The target is a DUF2249 domain-containing protein from Pseudomonadota.

Target sequence: MDADIVIDARGLEPPEPMVRTMAALEQLGDAQKLLVLLPREPYPLYRALEINGFSWQTECRPDGTVEVLIRHQPQ

Starting minibinder sequence: PSEKDIMKLQVFFFELLEYRAEAKELKKEIKKAKDEKAAELKEELKEQIENSIKAVRNIGATAKEIGMKVEDVKKLLGELLEKVKAAQ

In silico complex, binder last:
């Protein structure tokens, strides 16, 4: 997994995971990738990403960690 | 307000919608359930209601942090809700 910024949000209490993710997205360059580690799939985040011109890929680790790799959509 | 501030409001709003939908389904399941299963579902419903309250608080706190008027927040979220309905 090749990412420029990594946030490990496992063990953080809401709303901290989303607060940190949004702060990182603000700083994310057009060619950069943000990796967020979460304990479960963040469907509300996906809806917001789609609307705001981001794409993502999700992979689940065997230990239950959800890896979400986020980047700007091309265009 | 920045794009990231708007995205925070959007995420919290989508969380609220998800919690409300889950609470609605749990209420239906509770009506069908017996004894111990009903008690389990009622605990889940309580959690979804608490999560809904937290989501509303997060929306309000974010709006206050960025200086957005209540009227503007309602307009933004109302427009977002219309987009969600149209996608169904």
């Amino acid at each position: 997994m090749d990412a420029d910024i990594v946030i490990d949000a496992r063990g953080l209490e809401p709303p901290e995971p989303m607060v940190r993710t949004m702060a990182a997205l603000e700083q994310l360059g057009d060619a950069q990738k943000l990796l967020v580690l979460l304990p479960r799939e963040p469907y509300p985040l996906y809806r917001a990403l789609e609307i705001n011109g981001f794409s993502w890929q999700t992979e689940c680790r065997p230990d239950g960690t959800v890896e979400v790799l986020i980047r700007h959509q091309p265009q | 307000p920045s794009e990231k501030d708007i995205m925070k409001l959007q995420v919290f709003f989508f969380e609220l919608l998800e919690y409300r939908a889950e609470a609605k389904e749990l209420k239906k399941e509770i009506k069908k359930a017996k004894d111990e299963k009903a008690a389990e579902l009622k605990e889940e419903l309580k959690e979804q209601i608490e999560n809904s309250i937290k989501a509303v608080r997060n929306i309000g706190a974010t709006a206050k942090e960025i200086g957005m008027k209540v009227e503007d927040v309602k307009k933004l979220l109302g427009e977002l809700l219309e987009k969600v309905k149209a996608a169904q």

All structures and binding effects described here are computational predictions, not experimental measurements.

The first mutant carries V11M in binder helix 1, with the starting design as the reference. Due to this substitution, the predicted interaction is severely undermined. Binder V11 rests against target M18 and L45, whereas the mutant cannot be placed reliably on the target. The longer methionine may not fit the space that valine occupies, and V11 is kept.

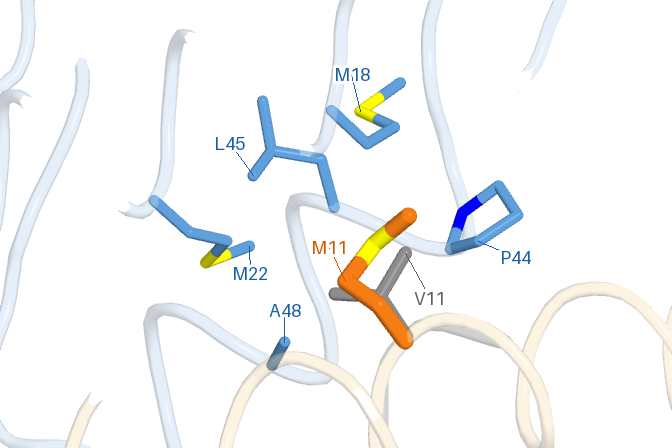
Binder V11M near target M18, M22, P44, L45 and A48, with the old side chain in gray, the new one in orange and target residues in blue. Dashes in these pictures mark polar contacts in a single prediction; the text follows the consensus of the predictions, so the two can differ.

Were the binder to take on K8E and F12H in helix 1, the expected result would be weaker binding. Binder K8 lies against target M22, while glutamate only grazes target P15 and V19. Histidine gives up the contact of binder F12 with target P15, which also loses its packing against binder N58. Reduced nonpolar contact is a plausible cause, though the two effects cannot be separated. Neither substitution is retained.

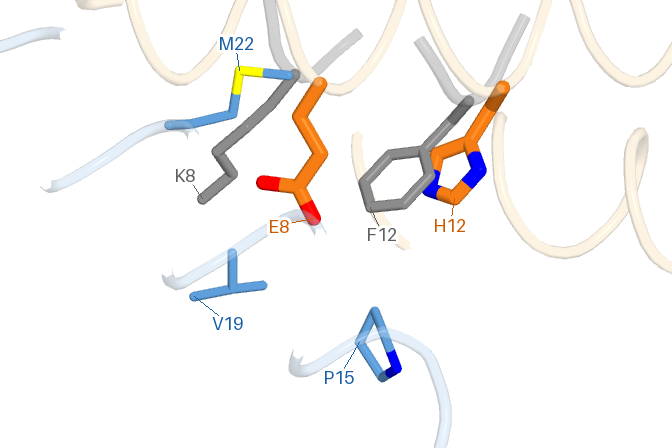
Binder K8E and F12H with target P15, V19 and M22.

For the binder in complex with the target, E18D in helix 1 is predicted to be roughly affinity-neutral. Binder E18 leans on target P44, and the shorter aspartate keeps the charge but hardly reaches the proline. This contact therefore seems to contribute little, and the reference is unchanged.

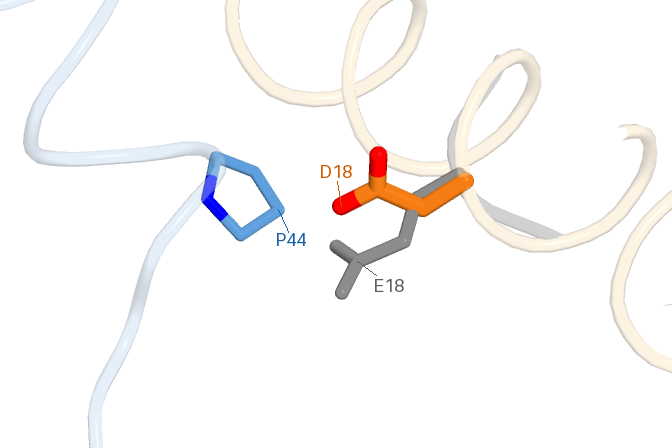
Binder E18D with target P44.

Due to Q10T in helix 1, the modelled interaction is greatly weakened. Binder Q10 forms a hydrogen bond with target N52, and no dependable binding arrangement emerges with threonine. Its short, branched side chain probably cannot span the same distance and is also less suited to a helix. Q10 stays.

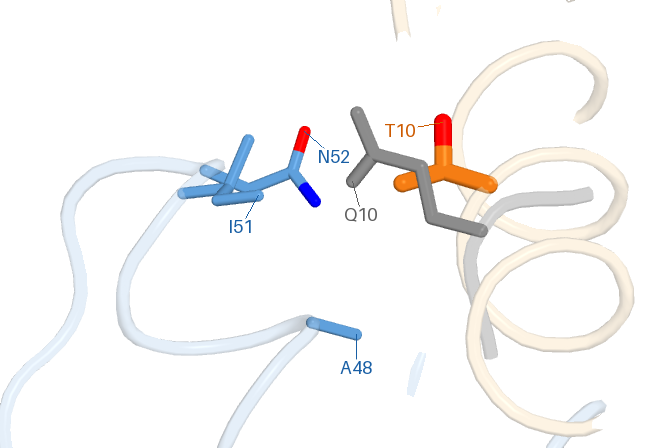
Binder Q10T with target A48, I51 and N52.

Were the binder to adopt E15M in helix 1, the predicted result would be an improvement in binding. Binder E15 contacts only target P44, whereas methionine reaches target P15 and M18 as well. A flexible, uncharged side chain appears to suit this nonpolar patch better than a carboxylate, even though binder V11 loses contact with target L45. This mutant becomes the reference.

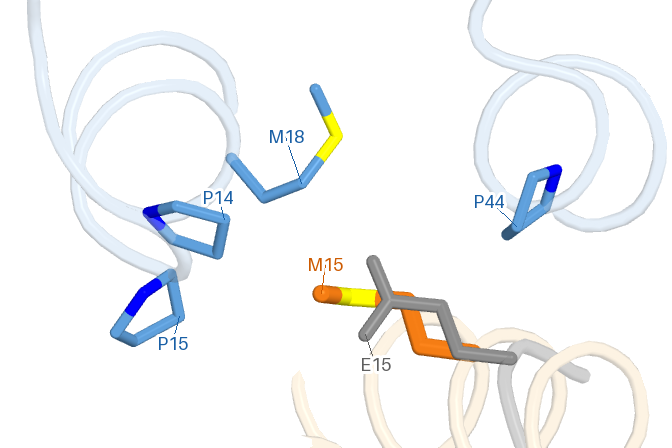
Binder E15M with target P14, P15, M18 and P44.

In the modelled complex, F12Y in helix 1 is an affinity-reducing change. Both rings sit against target P15, so the contacts do not explain the difference made by the added hydroxyl. The reference keeps F12.

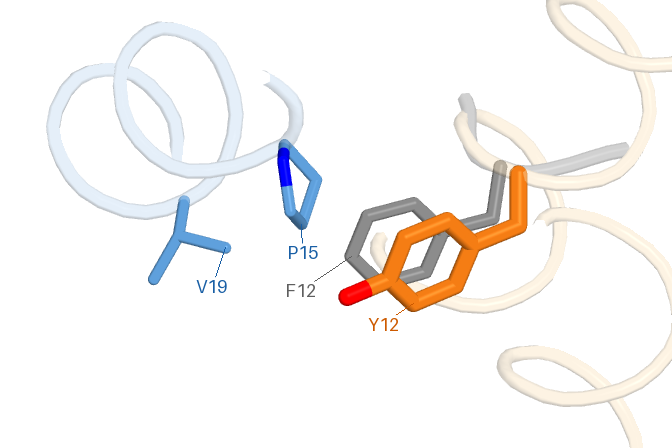
Binder F12Y with target P15 and V19.

Due to F14Y in helix 1, the computed interaction is undermined. Binder F14 covers target P44, R47, A48 and I51. Tyrosine keeps target R47 and A48 but exchanges the other two for contact with target M18 and a hydrogen bond to target N52. The hydroxyl may draw the ring away from a better nonpolar fit, and the substitution is dropped.

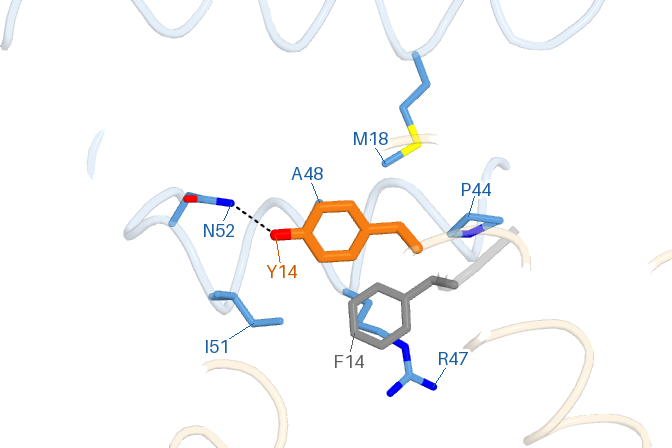
Binder F14Y with target M18, P44, R47, A48, I51 and N52.

Were the binder to take on N58L in helix 2, the result would be a large improvement in predicted binding. Binder N58 only brushes target P15 in the reference, while leucine settles against target P15 and V19. In helix 1, binder V11 gains target A48, and binder F12 moves from target P15 to M18 and V19. Replacing the polar amide seems to extend the hydrophobic interface across both helices. This mutant, carrying E15M and N58L, becomes the reference.

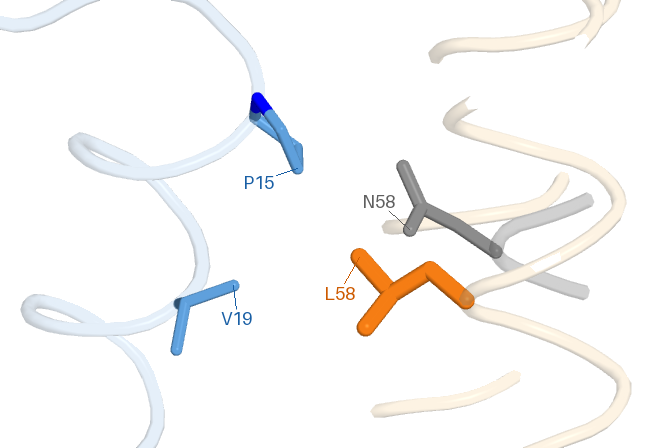
Binder N58L with target P15 and V19.

For the bound minibinder, the combination of K4Y and F12Y in helix 1 is predicted to enhance affinity. Binder K4 contacts target E26 and hydrogen-bonds to its backbone; tyrosine loses that bond but lies across both target L25 and E26. Binder Y12 keeps the phenylalanine's contact with target V19 but not with M18. Added packing at position 4 may explain the gain, since F12Y alone was unfavorable earlier, but that comparison preceded N58L and neither substitution is isolated here. Both enter the reference.

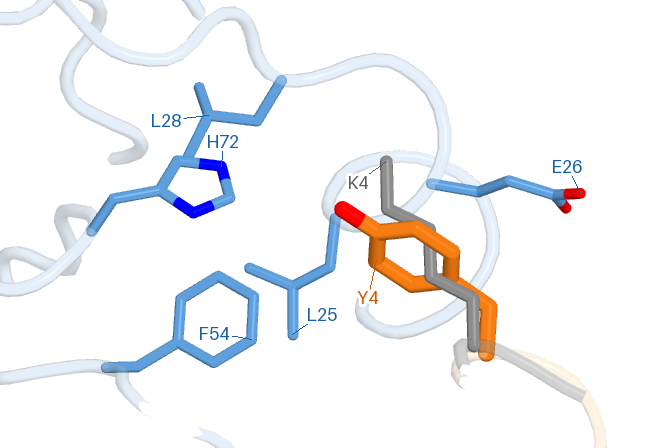
Binder K4Y with target L25, E26, L28, F54 and H72.

Due to E18H and E22Y together in helix 1, the predicted interaction is weakened. Histidine at binder position 18 rests on target P44 as glutamate does, and neither residue at binder position 22 engages the target consistently. The pair removes two negative charges, but the contacts offer no explanation for the outcome. The reference stands.

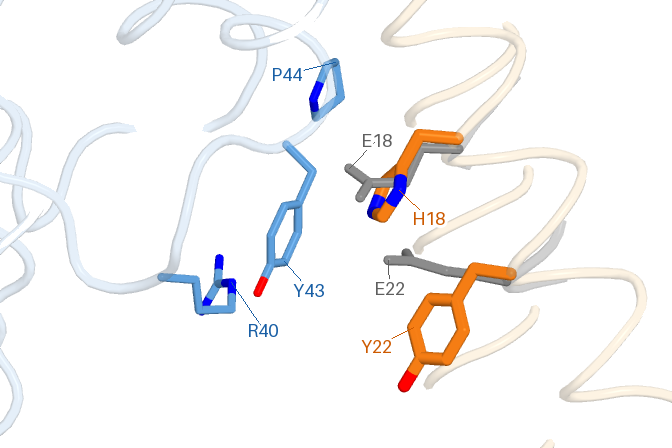
Binder E18H and E22Y with target R40, Y43 and P44.

Were the binder to acquire M15F in helix 1 and N51I in helix 2, binding would be expected to decline. Compared with binder M15, phenylalanine keeps target M18 and P44, adds P42 and L45, and leaves P15. Isoleucine meets target P14 just as asparagine does. Binder V11 and Y12 gain target L45 and M22, respectively, but binder K54 loses its hydrogen bond to the backbone of target P14. A looser hold on the target's P14–P15 loop may outweigh the new contacts. Neither substitution is kept.

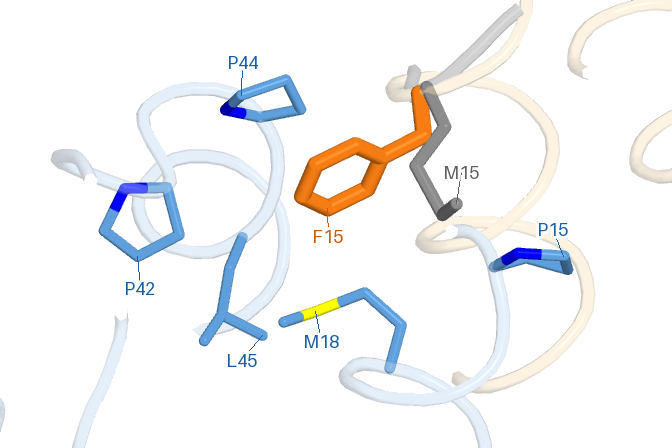
Binder M15F with target P15, M18, P42, P44 and L45.

In the computed complex, Y19L in helix 1 combined with V84D in helix 3 is an affinity-reducing change. Binder Y19 has a marginal contact with target P14, which leucine lacks. Binder V84 only skims target R47, whereas aspartate forms a salt bridge with it, and another bridge appears between binder E18 and target R40. These gains do not account for the outcome, although charge pairs often repay little of the cost of shedding water. The pair is set aside.

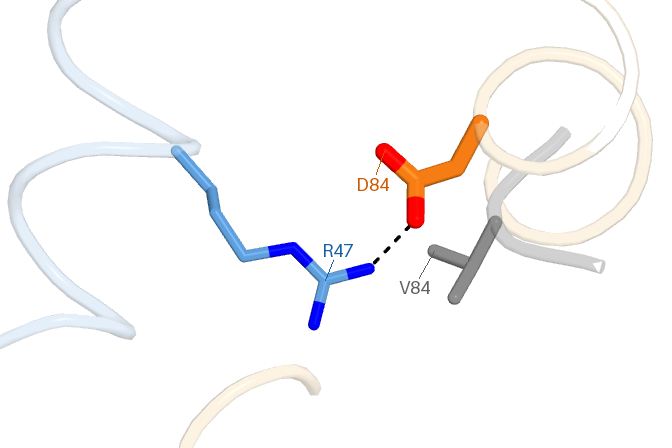
Binder V84D with target R47.

With F14L in helix 1, the predicted interaction is essentially undisturbed. Leucine preserves the contacts of binder F14 with target P44, R47 and A48 but misses I51. Binder V11 shifts from target M18 to L45, and binder Y12 picks up target M22. A sizeable aliphatic side chain can apparently stand in for the ring, but with no clear gain the reference keeps F14.

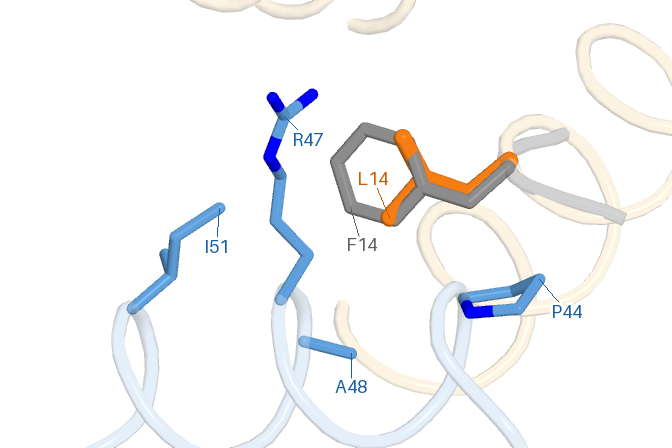
Binder F14L with target P44, R47, A48 and I51.

Were the binder to take on M7N in helix 1, the result would be a large loss of predicted binding. Binder M7 nestles among target M22, A48, L49, N52 and F54, while asparagine retains only N52, to which it hydrogen-bonds. Binder N51 and K54 also lose their contacts with the target's P14–P15 loop. A short polar side chain probably leaves this mostly hydrophobic pocket unfilled, and M7 is retained.

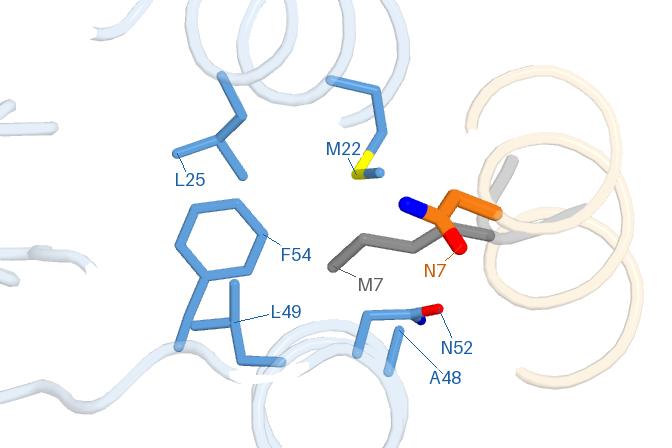
Binder M7N with target M22, L25, A48, L49, N52 and F54.

For the binder in complex with the target, K8T with F14V in helix 1 is predicted to reduce affinity sharply. Threonine maintains the contact of binder K8 with target M22, but valine at position 14 keeps only target P44, losing R47, A48 and I51. Binder Y4 gains target F54, and binder K54 loses its hydrogen bond to the backbone of target P14. The contacts suggest position 14 as the cause, though this pair alone cannot establish it. The reference is unchanged.

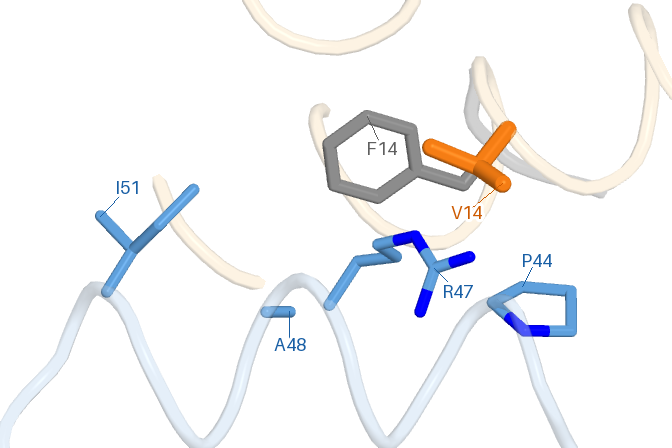
Binder F14V, from the double mutant, with target P44, R47, A48 and I51.

Due to F14V alone, the modelled interaction is severely undermined. Valine again reaches only target P44, and binder Y12 loses target V19. F14V is thus sufficient for a large predicted loss without K8T. Given that leucine is tolerated, the position appears to need enough nonpolar reach to cover target R47 and A48. F14 stays.

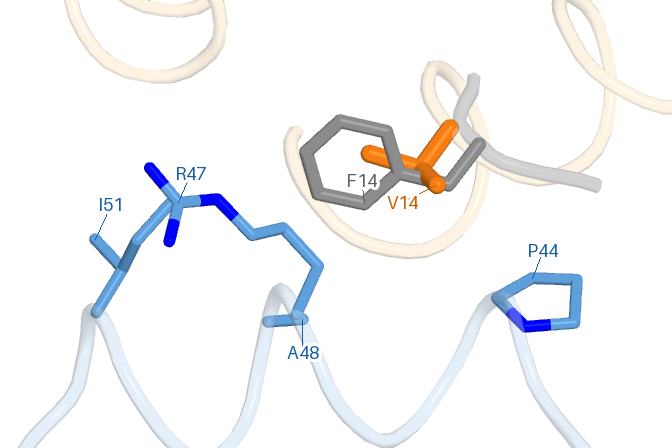
Binder F14V, as a single substitution, with target P44, R47, A48 and I51.

Were the binder to adopt Y4R in helix 1, the expected result would be little or no change in binding. Binder Y4 lies against target L25 and E26; arginine keeps E26 and trades L25 for target F54. Binder K8 also gains a salt bridge with target E26. The exchanges seem to balance, suggesting that position 4 does not require a ring. The reference keeps Y4.

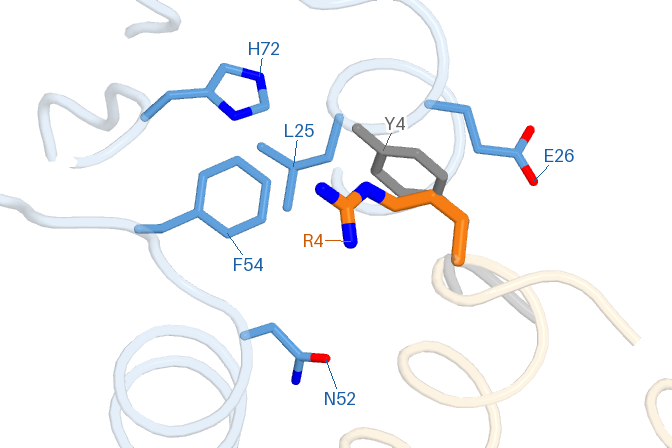
Binder Y4R with target L25, E26, N52, F54 and H72.

The best design overall carries K4Y, F12Y, E15M and N58L. It is predicted to bind far better than the starting design, and its interface is modelled with confidence.

Final minibinder sequence: PSEYDIMKLQVYFFMLLEYRAEAKELKKEIKKAKDEKAAELKEELKEQIENSIKAVRLIGATAKEIGMKVEDVKKLLGELLEKVKAAQ

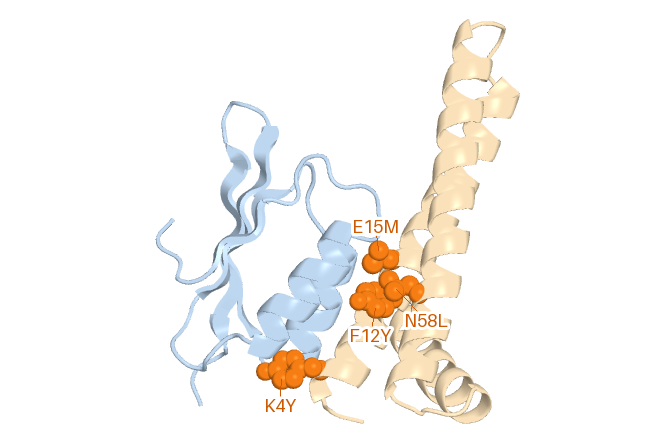
The whole final complex, with the target in pale blue, the binder in pale orange and the side chains introduced by K4Y, F12Y, E15M and N58L as orange spheres.

Against this target, the predictions favor a closely fitted, largely nonpolar face on binder helix 1, supported by helix 2. Binder position 7 favors methionine for the pocket around target M22, L49 and F54, and position 11 favors compact valine beside target M18. Binder position 14 accepts phenylalanine or leucine over target P44, R47 and A48. The clearest predicted gains come from hydrophobic side chains near target P15: methionine at binder position 15 and, above all, leucine at position 58.

The favored design also keeps hydrogen bonds from binder Q10 to target N52 and from binder K54 to the backbone of target P14, although K54 itself is never varied. Tyrosine and arginine serve about equally at binder position 4, beside target E26, while tyrosine at position 12 is supported only together with K4Y and in the presence of L58.

The predictions most strongly disfavor shortening binder positions 7, 10 and 14, as in M7N, Q10T and F14V, or lengthening position 11 to methionine. They also argue against trading nonpolar packing for polar contacts, since the new hydrogen bonds of F14Y and M7N both accompany weaker predicted binding. Added salt bridges bring no predicted improvement in the mutants that form them.